The surface we are looking at lies on DOPA 4,5-dioxygenase from Vibrio, where strands, loops and parts of helices bring hydrophobic and acidic side chains close together. Our binder, a nanobody, covers this patch. Every structure here is predicted, and every verdict on binding is computed from those structures rather than measured.

Here is the target: MTLPSKGFEHYHAHVYFDQSTLEKATQLRQRIADKFDLVLGRVHNKPVGPHPCWSYQVLFTQEVFEELIAWLDSHRDGLTVLLHPEAGEFLIDHTQRAGWLGEPVALNLGTKD

And here is the starting nanobody: EVQLLESGGGEVQPGGSLRLSCAASGLTFLYYRLSWYRQAPGKQREWVSTINLNGSTSYAESVKGRFTISRDNAKNTLYLQMSSLRAEDTAVYYCAKSKSGGKPGSEDDASWGQGTLVTVKP

In silico complex, binder last:
Amino acid sequence: MTLPSKGFEHYHAHVYFDQSTLEKATQLRQRIADKFDLVLGRVHNKPVGPHPCWSYQVLFTQEVFEELIAWLDSHRDGLTVLLHPEAGEFLIDHTQRAGWLGEPVALNLGTKD
Amino acid sequence: EVQLLESGGGEVQPGGSLRLSCAASGLTFLYYRLSWYRQAPGKQREWVSTINLNGSTSYAESVKGRFTISRDNAKNTLYLQMSSLRAEDTAVYYCAKSKSGGKPGSEDDASWGQGTLVTVKP
């Protein structure tokens, strides 16, 4: 477990999965909705943005930071979760400020080269 | 730093209408359950209305059918449309955010602004 940088107001969690783990990820998404009053993004059955696999996002705040992250780590059932602040600095937010539950994956952050 | 700013208060006659607004800096309303509270002179603060992240709304019995809470996430603004105002609605009105991720009905609301005064004349 690597925690994202603290001290920001707003965060995203991205639950990563693929076709073989879709049911597991969908069940986890429902459990998050049942336990927390948070905004849950759509389930993406394709890579979107910087995310190299299928995913959905959970919008959370510093006020629930410790509780949500501990709960996710205990209930993710082997799924990888990217955690980052939403602080307006896309590259920094997804690199040096990011944290991971489970095995990190390479993000598609794009380059000009 | 989080700052909430209520506006739209004023003096009205009984049966009149007002629309209150709450703007925020330092936070994005999309992330939070939002509420209105009010406090009449010499009384405890009382809950008025809540809008949840899923869009559902709830109201204190004393204001049901007369007040409508709404939010515009693109403008980062919370509203309270008040109609059929009565003398007992006279109070300072405050917006608040609820603790993110908390249970519905288990409120620990925080981040109060200065409030906006609503006076309903006799």

Numbering runs sequentially along each chain, without an antibody scheme. Mutations are always in the binder, and each step is compared with the parent sequence, the best design so far.

We begin in CDR1 with Y32F. The tyrosine hydrogen-bonds to target E9 and rests against H10 and T61. The variant is predicted to bind worse. No reliable pose emerges, but since only the hydroxyl is removed, that group probably matters.

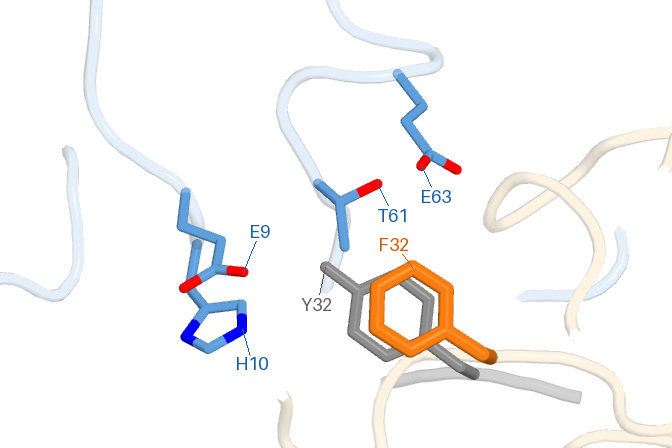
Y32F beside target E9, H10, T61 and E63, with the old side chain gray, the new one orange and target residues blue. Throughout, dashed lines are the polar contacts of just the one model drawn; the discussion ignores those that don't recur across predictions.

Next is Y31I/L53K/G101I. Y31 lies across target H10, L59, F60 and T61 and bonds to H12; L53 covers target D37, L38 and V39; G101 grazes D37. By the model, binding is less likely. The pose is uncertain, and we cannot single out one mutation.

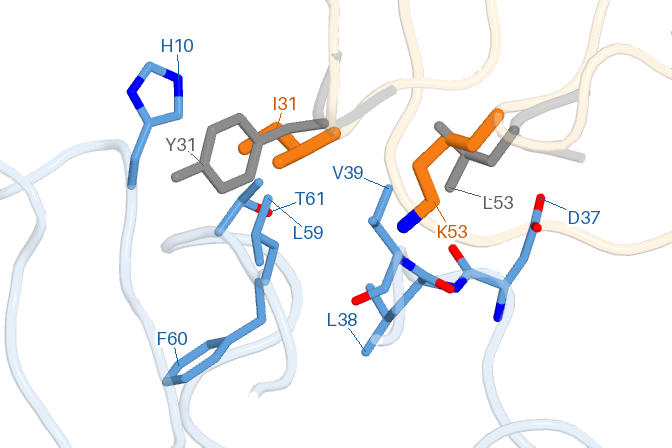
Y31I and L53K, overlaid on the parent pose, with target H10, D37 to V39 and L59 to T61.

N54Q changes a CDR2 residue with no consistent target contact. This variant is predicted to bind better and becomes the parent sequence. Q54 has no steady partner either, so its contacts do not explain the gain. Elsewhere, binder G101 gains a backbone-to-backbone hydrogen bond with target D37, and binder Y32 leaves target H10.

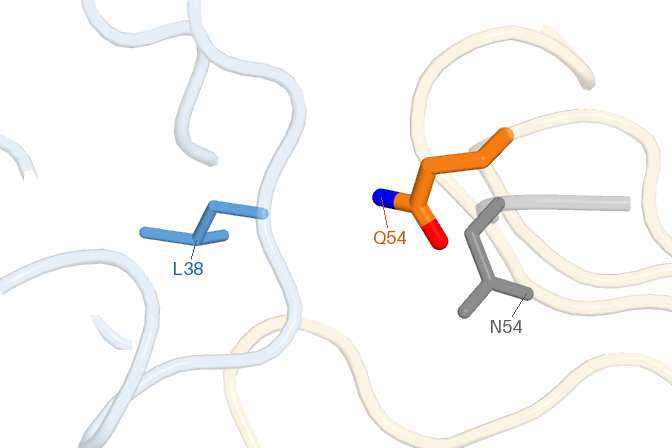
N54Q near target L38.

Now take Y32F/S98G/S100D. Y32 contacts target E9 and T61, S98 brushes target E63, and S100 hydrogen-bonds to T61 and, through its backbone, E63. Predicted binding is far worse, with no dependable pose. Beyond the lost tyrosine hydroxyl, an aspartate near E63 may add charge repulsion.

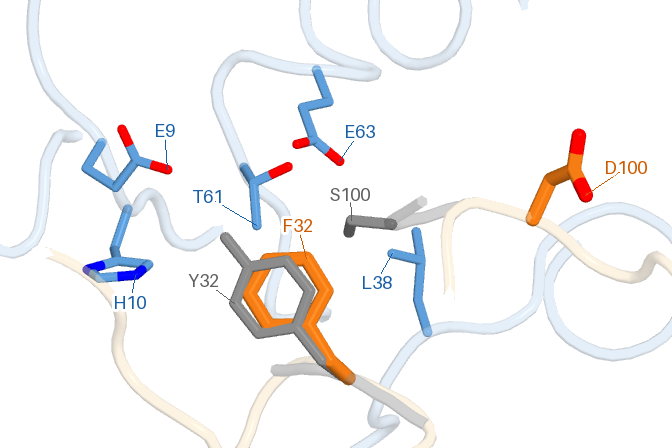
S100D and Y32F, overlaid on the parent pose, with target E9, H10, T61 and E63.

Y31L replaces the ring lying on target H10, L59, F60 and T61. The model makes this variant far less likely to bind and cannot place it confidently. Hydrophobicity alone seems insufficient here; the patch probably suits a broad, flat ring.

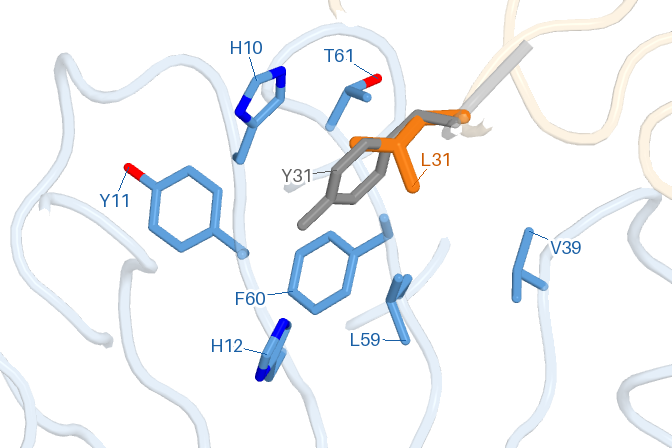
Y31L with target H10, H12, L59, F60 and T61.

L53A trims the side chain covering target D37, L38 and V39. Predicted binding is about the same, so the parent sequence stays. A53 touches D37 and bonds to it through the backbone, binder N52 also meets D37, and binder Q54 bonds to the backbone of target A33 and F36. These gains may offset the lost packing.

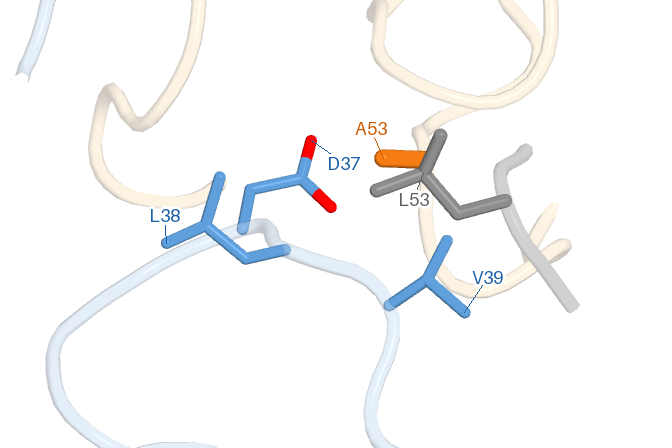
L53A with target D37, L38 and V39.

In Y32K/S98T/G102P, we change the tyrosine on target E9 and T61, the serine skimming target E63, and a glycine whose backbone pairs with that of target D37. The result is predicted to bind far worse. No trustworthy pose is found; losing the ring or the glycine's backbone NH could each contribute.

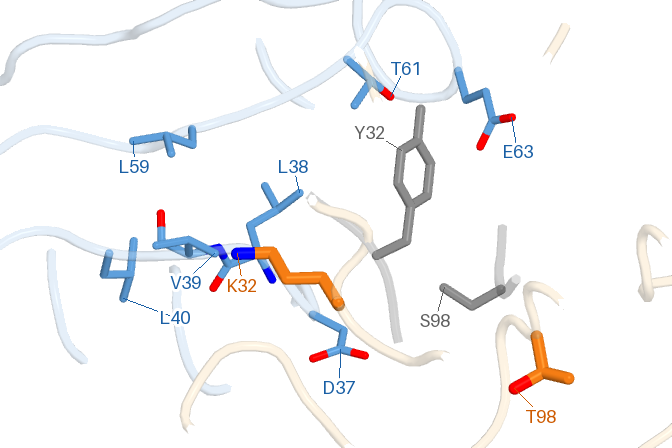
Y32K and S98T, overlaid on the parent pose, with target D37 to L40, L59, T61 and E63.

The next step is L53A/K99R/G102Y. L53 sits on target D37 through V39, K99 just reaches target E63, and G102 has that backbone bond to D37. By the model, this variant is more likely to bind, and we carry all three mutations forward. Y102 lies against target V64 and hydrogen-bonds to E67, A53 contacts target D37 and L38, and R99 stays peripheral. Binder Y32 trades target E9 and T61 for a bond to E63. The new tyrosine is a plausible contributor, though this step does not isolate it.

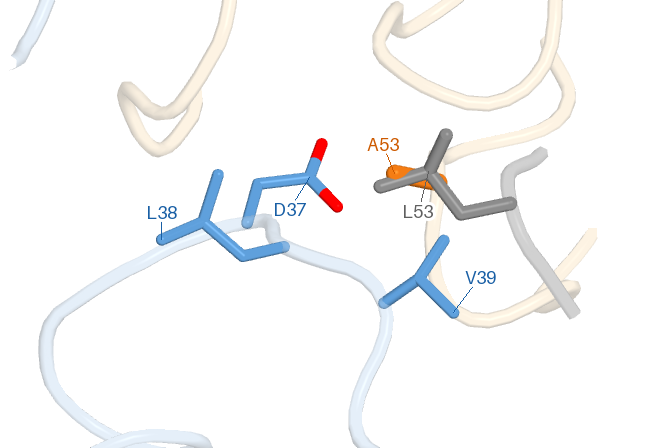
L53A alongside target D37, L38 and V39.

Consider L30V/K97N/R99H. L30 leans on target V39 and L59, while K97 and R99 only graze target E63. Predicted binding is far worse, and the pose is unresolved. Reduced packing and less positive charge near an acidic surface are both possible causes.

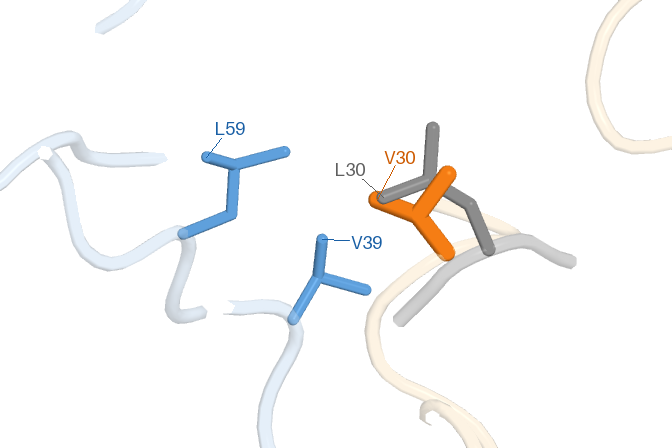
L30V, overlaid on the parent pose, with target V39 and L59.

L30W enlarges that same leucine on target V39 and L59. This one is far less likely to bind, by the model. Tryptophan hardly reaches either residue, and binder Y32 swaps target E63 for E9 and T61. The bulky ring apparently fits this spot poorly.

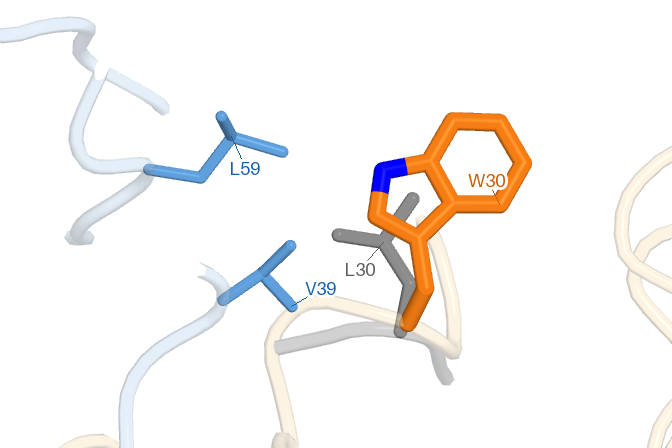
L30W with target V39 and L59.

L30S/Y31T/G101Y alters that leucine, the ring on target H10 and L59 through T61, and the glycine bonded to the backbone of target D37. It is predicted to bind far worse, without a reliable pose. Stripping two packing side chains is a likely cost, although crowding at binder position 101 may contribute.

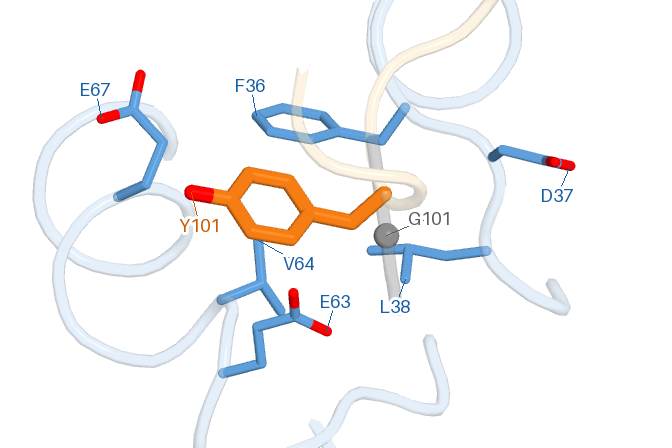
G101Y with target F36 to L38, E63, V64 and E67.

With Y102L, we replace the CDR3 tyrosine that touches target V64 and bonds to E67. The model finds binding less likely. Leucine loses both contacts and merely brushes target D37, while binder Y32 loses its bond to target E63. This suggests that tyrosine's reach and hydroxyl are useful here.

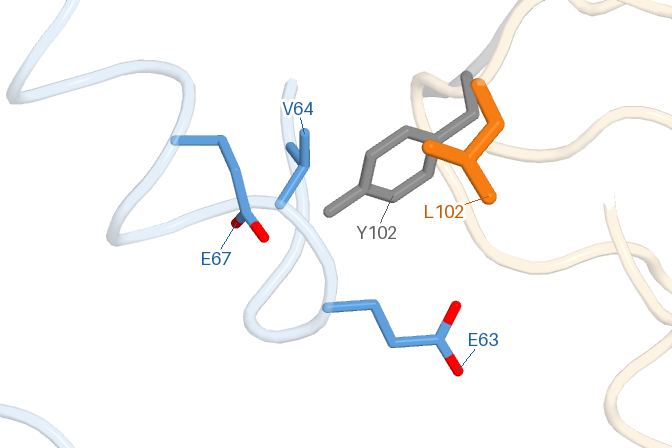
Y102L with target E63, V64 and E67.

T28N changes a CDR1 threonine in faint contact with target H10. The variant is predicted to bind worse. N28 actually settles against H10 and adds a backbone hydrogen bond, but binder Y32 again loses target E63. A local gain may be paid for elsewhere.

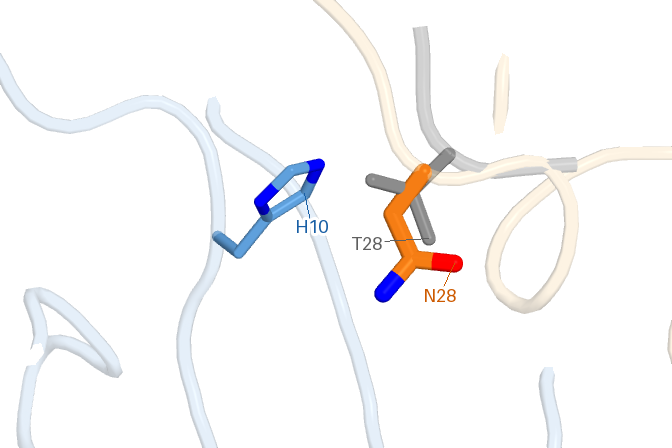
T28N with target H10.

Now for Y32F/R33K/Y102K. Y32 bonds to target E63, R33 forms a salt bridge with target D37, and Y102 meets target V64 and E67. Binding is far less likely, by the model, and no convincing pose appears. Lysines near acidic residues apparently cannot make up for what these mutations jointly remove.

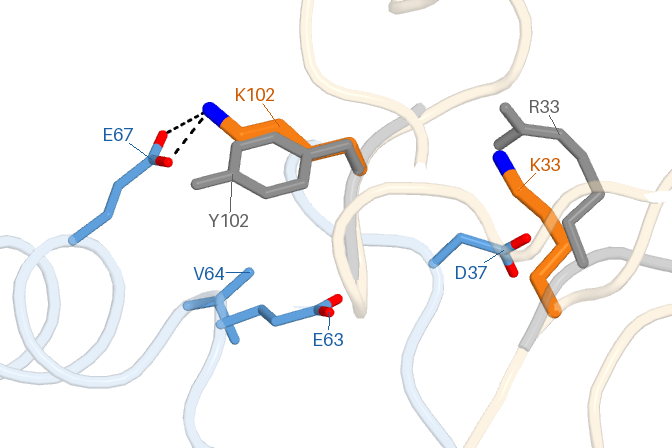
Y102K and R33K with target D37, E63, V64 and E67.

N52S shortens a CDR2 residue resting on target D37. It is predicted to bind better and gives us a new parent sequence. Serine scarcely touches D37, but the backbone of binder Q54 now bonds to it. Binder R33 loses its salt bridge, and binder L30 and A53 lose some packing. Perhaps the smaller residue lets the loop settle, though the contacts leave the gain largely unexplained.

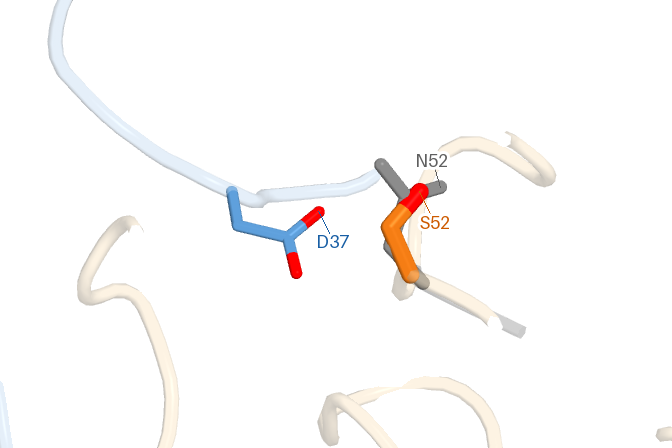
N52S with target D37.

Y31Q returns us to the ring spanning target H10, L59, F60 and T61. Predicted binding is far worse. Glutamine hydrogen-bonds to H10 and still touches L59 and T61, but loses F60. As with leucine, the missing aromatic face is the likely reason.

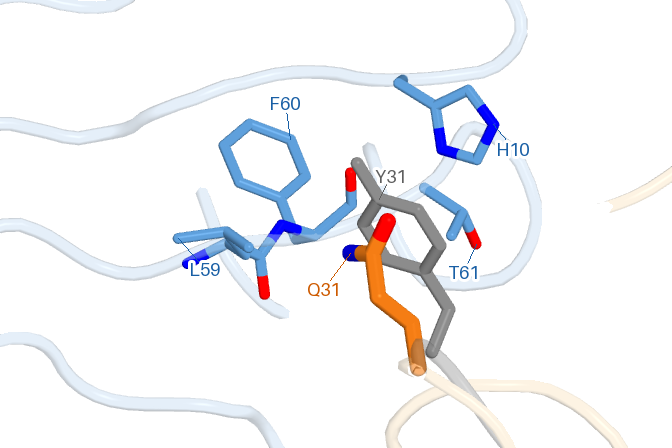
Y31Q with target H10, L59, F60 and T61.

A53P replaces the alanine that touches target D37 and bonds to it through the backbone. By the model, the variant is far less likely to bind. Proline keeps the packing but has no NH to donate, and binder Q54 loses its bonds to target A33 and F36. Since leucine and alanine fare alike, the backbone probably matters more here than side-chain size.

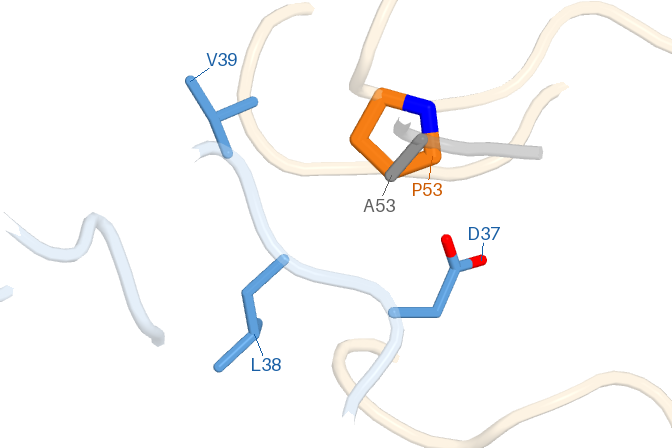
A53P with target D37, L38 and V39.

S100A changes a serine that sits against target T61 and E63 and hydrogen-bonds to both. The variant is predicted to bind worse. Alanine keeps the packing and the backbone bond to E63, which points to the lost hydroxyl bond with T61 as the cost.

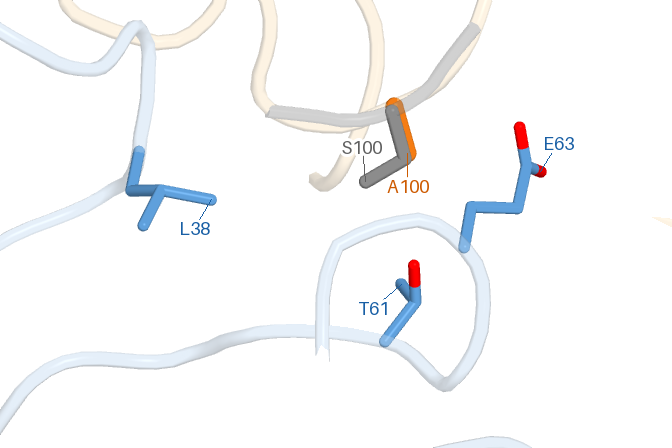
S100A with target L38, T61 and E63.

So the best design of the series carries N52S/L53A/N54Q/K99R/G102Y. It is predicted to bind far better than the start, with moderate confidence in the modelled interface.

Here is its sequence: EVQLLESGGGEVQPGGSLRLSCAASGLTFLYYRLSWYRQAPGKQREWVSTISAQGSTSYAESVKGRFTISRDNAKNTLYLQMSSLRAEDTAVYYCAKSRSGYKPGSEDDASWGQGTLVTVKP

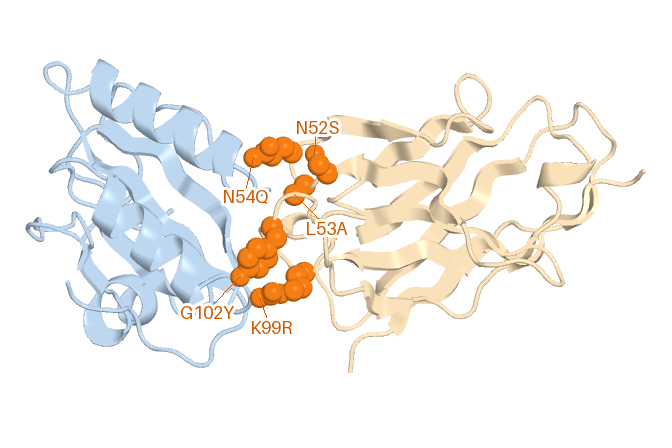
The whole final complex, with the target pale blue, the binder pale orange and side chains that differ from the start as orange spheres.

What does this target want from a binder? In CDR1, the predictions favor tyrosine at 31, spread over target H10 and L59 through T61, and tyrosine at 32, offering its hydroxyl to target E63. In CDR2, they favor a small serine at 52, a free backbone NH at 53 for target D37, and glutamine at 54, which in the final model reaches the backbone of target A33, F36 and L38.

In CDR3, they favor serine at 100 for target T61 and tyrosine at 102 for target V64 and E67. Binder G101 pairs with the backbone of target D37, and binder K103 lies along target A33 through D37, though neither is tested alone. The changes to avoid, by these predictions, are losing the ring at binder position 31 or 102, removing the hydroxyl at 32 or 100, and introducing asparagine at 28, tryptophan at 30 or proline at 53.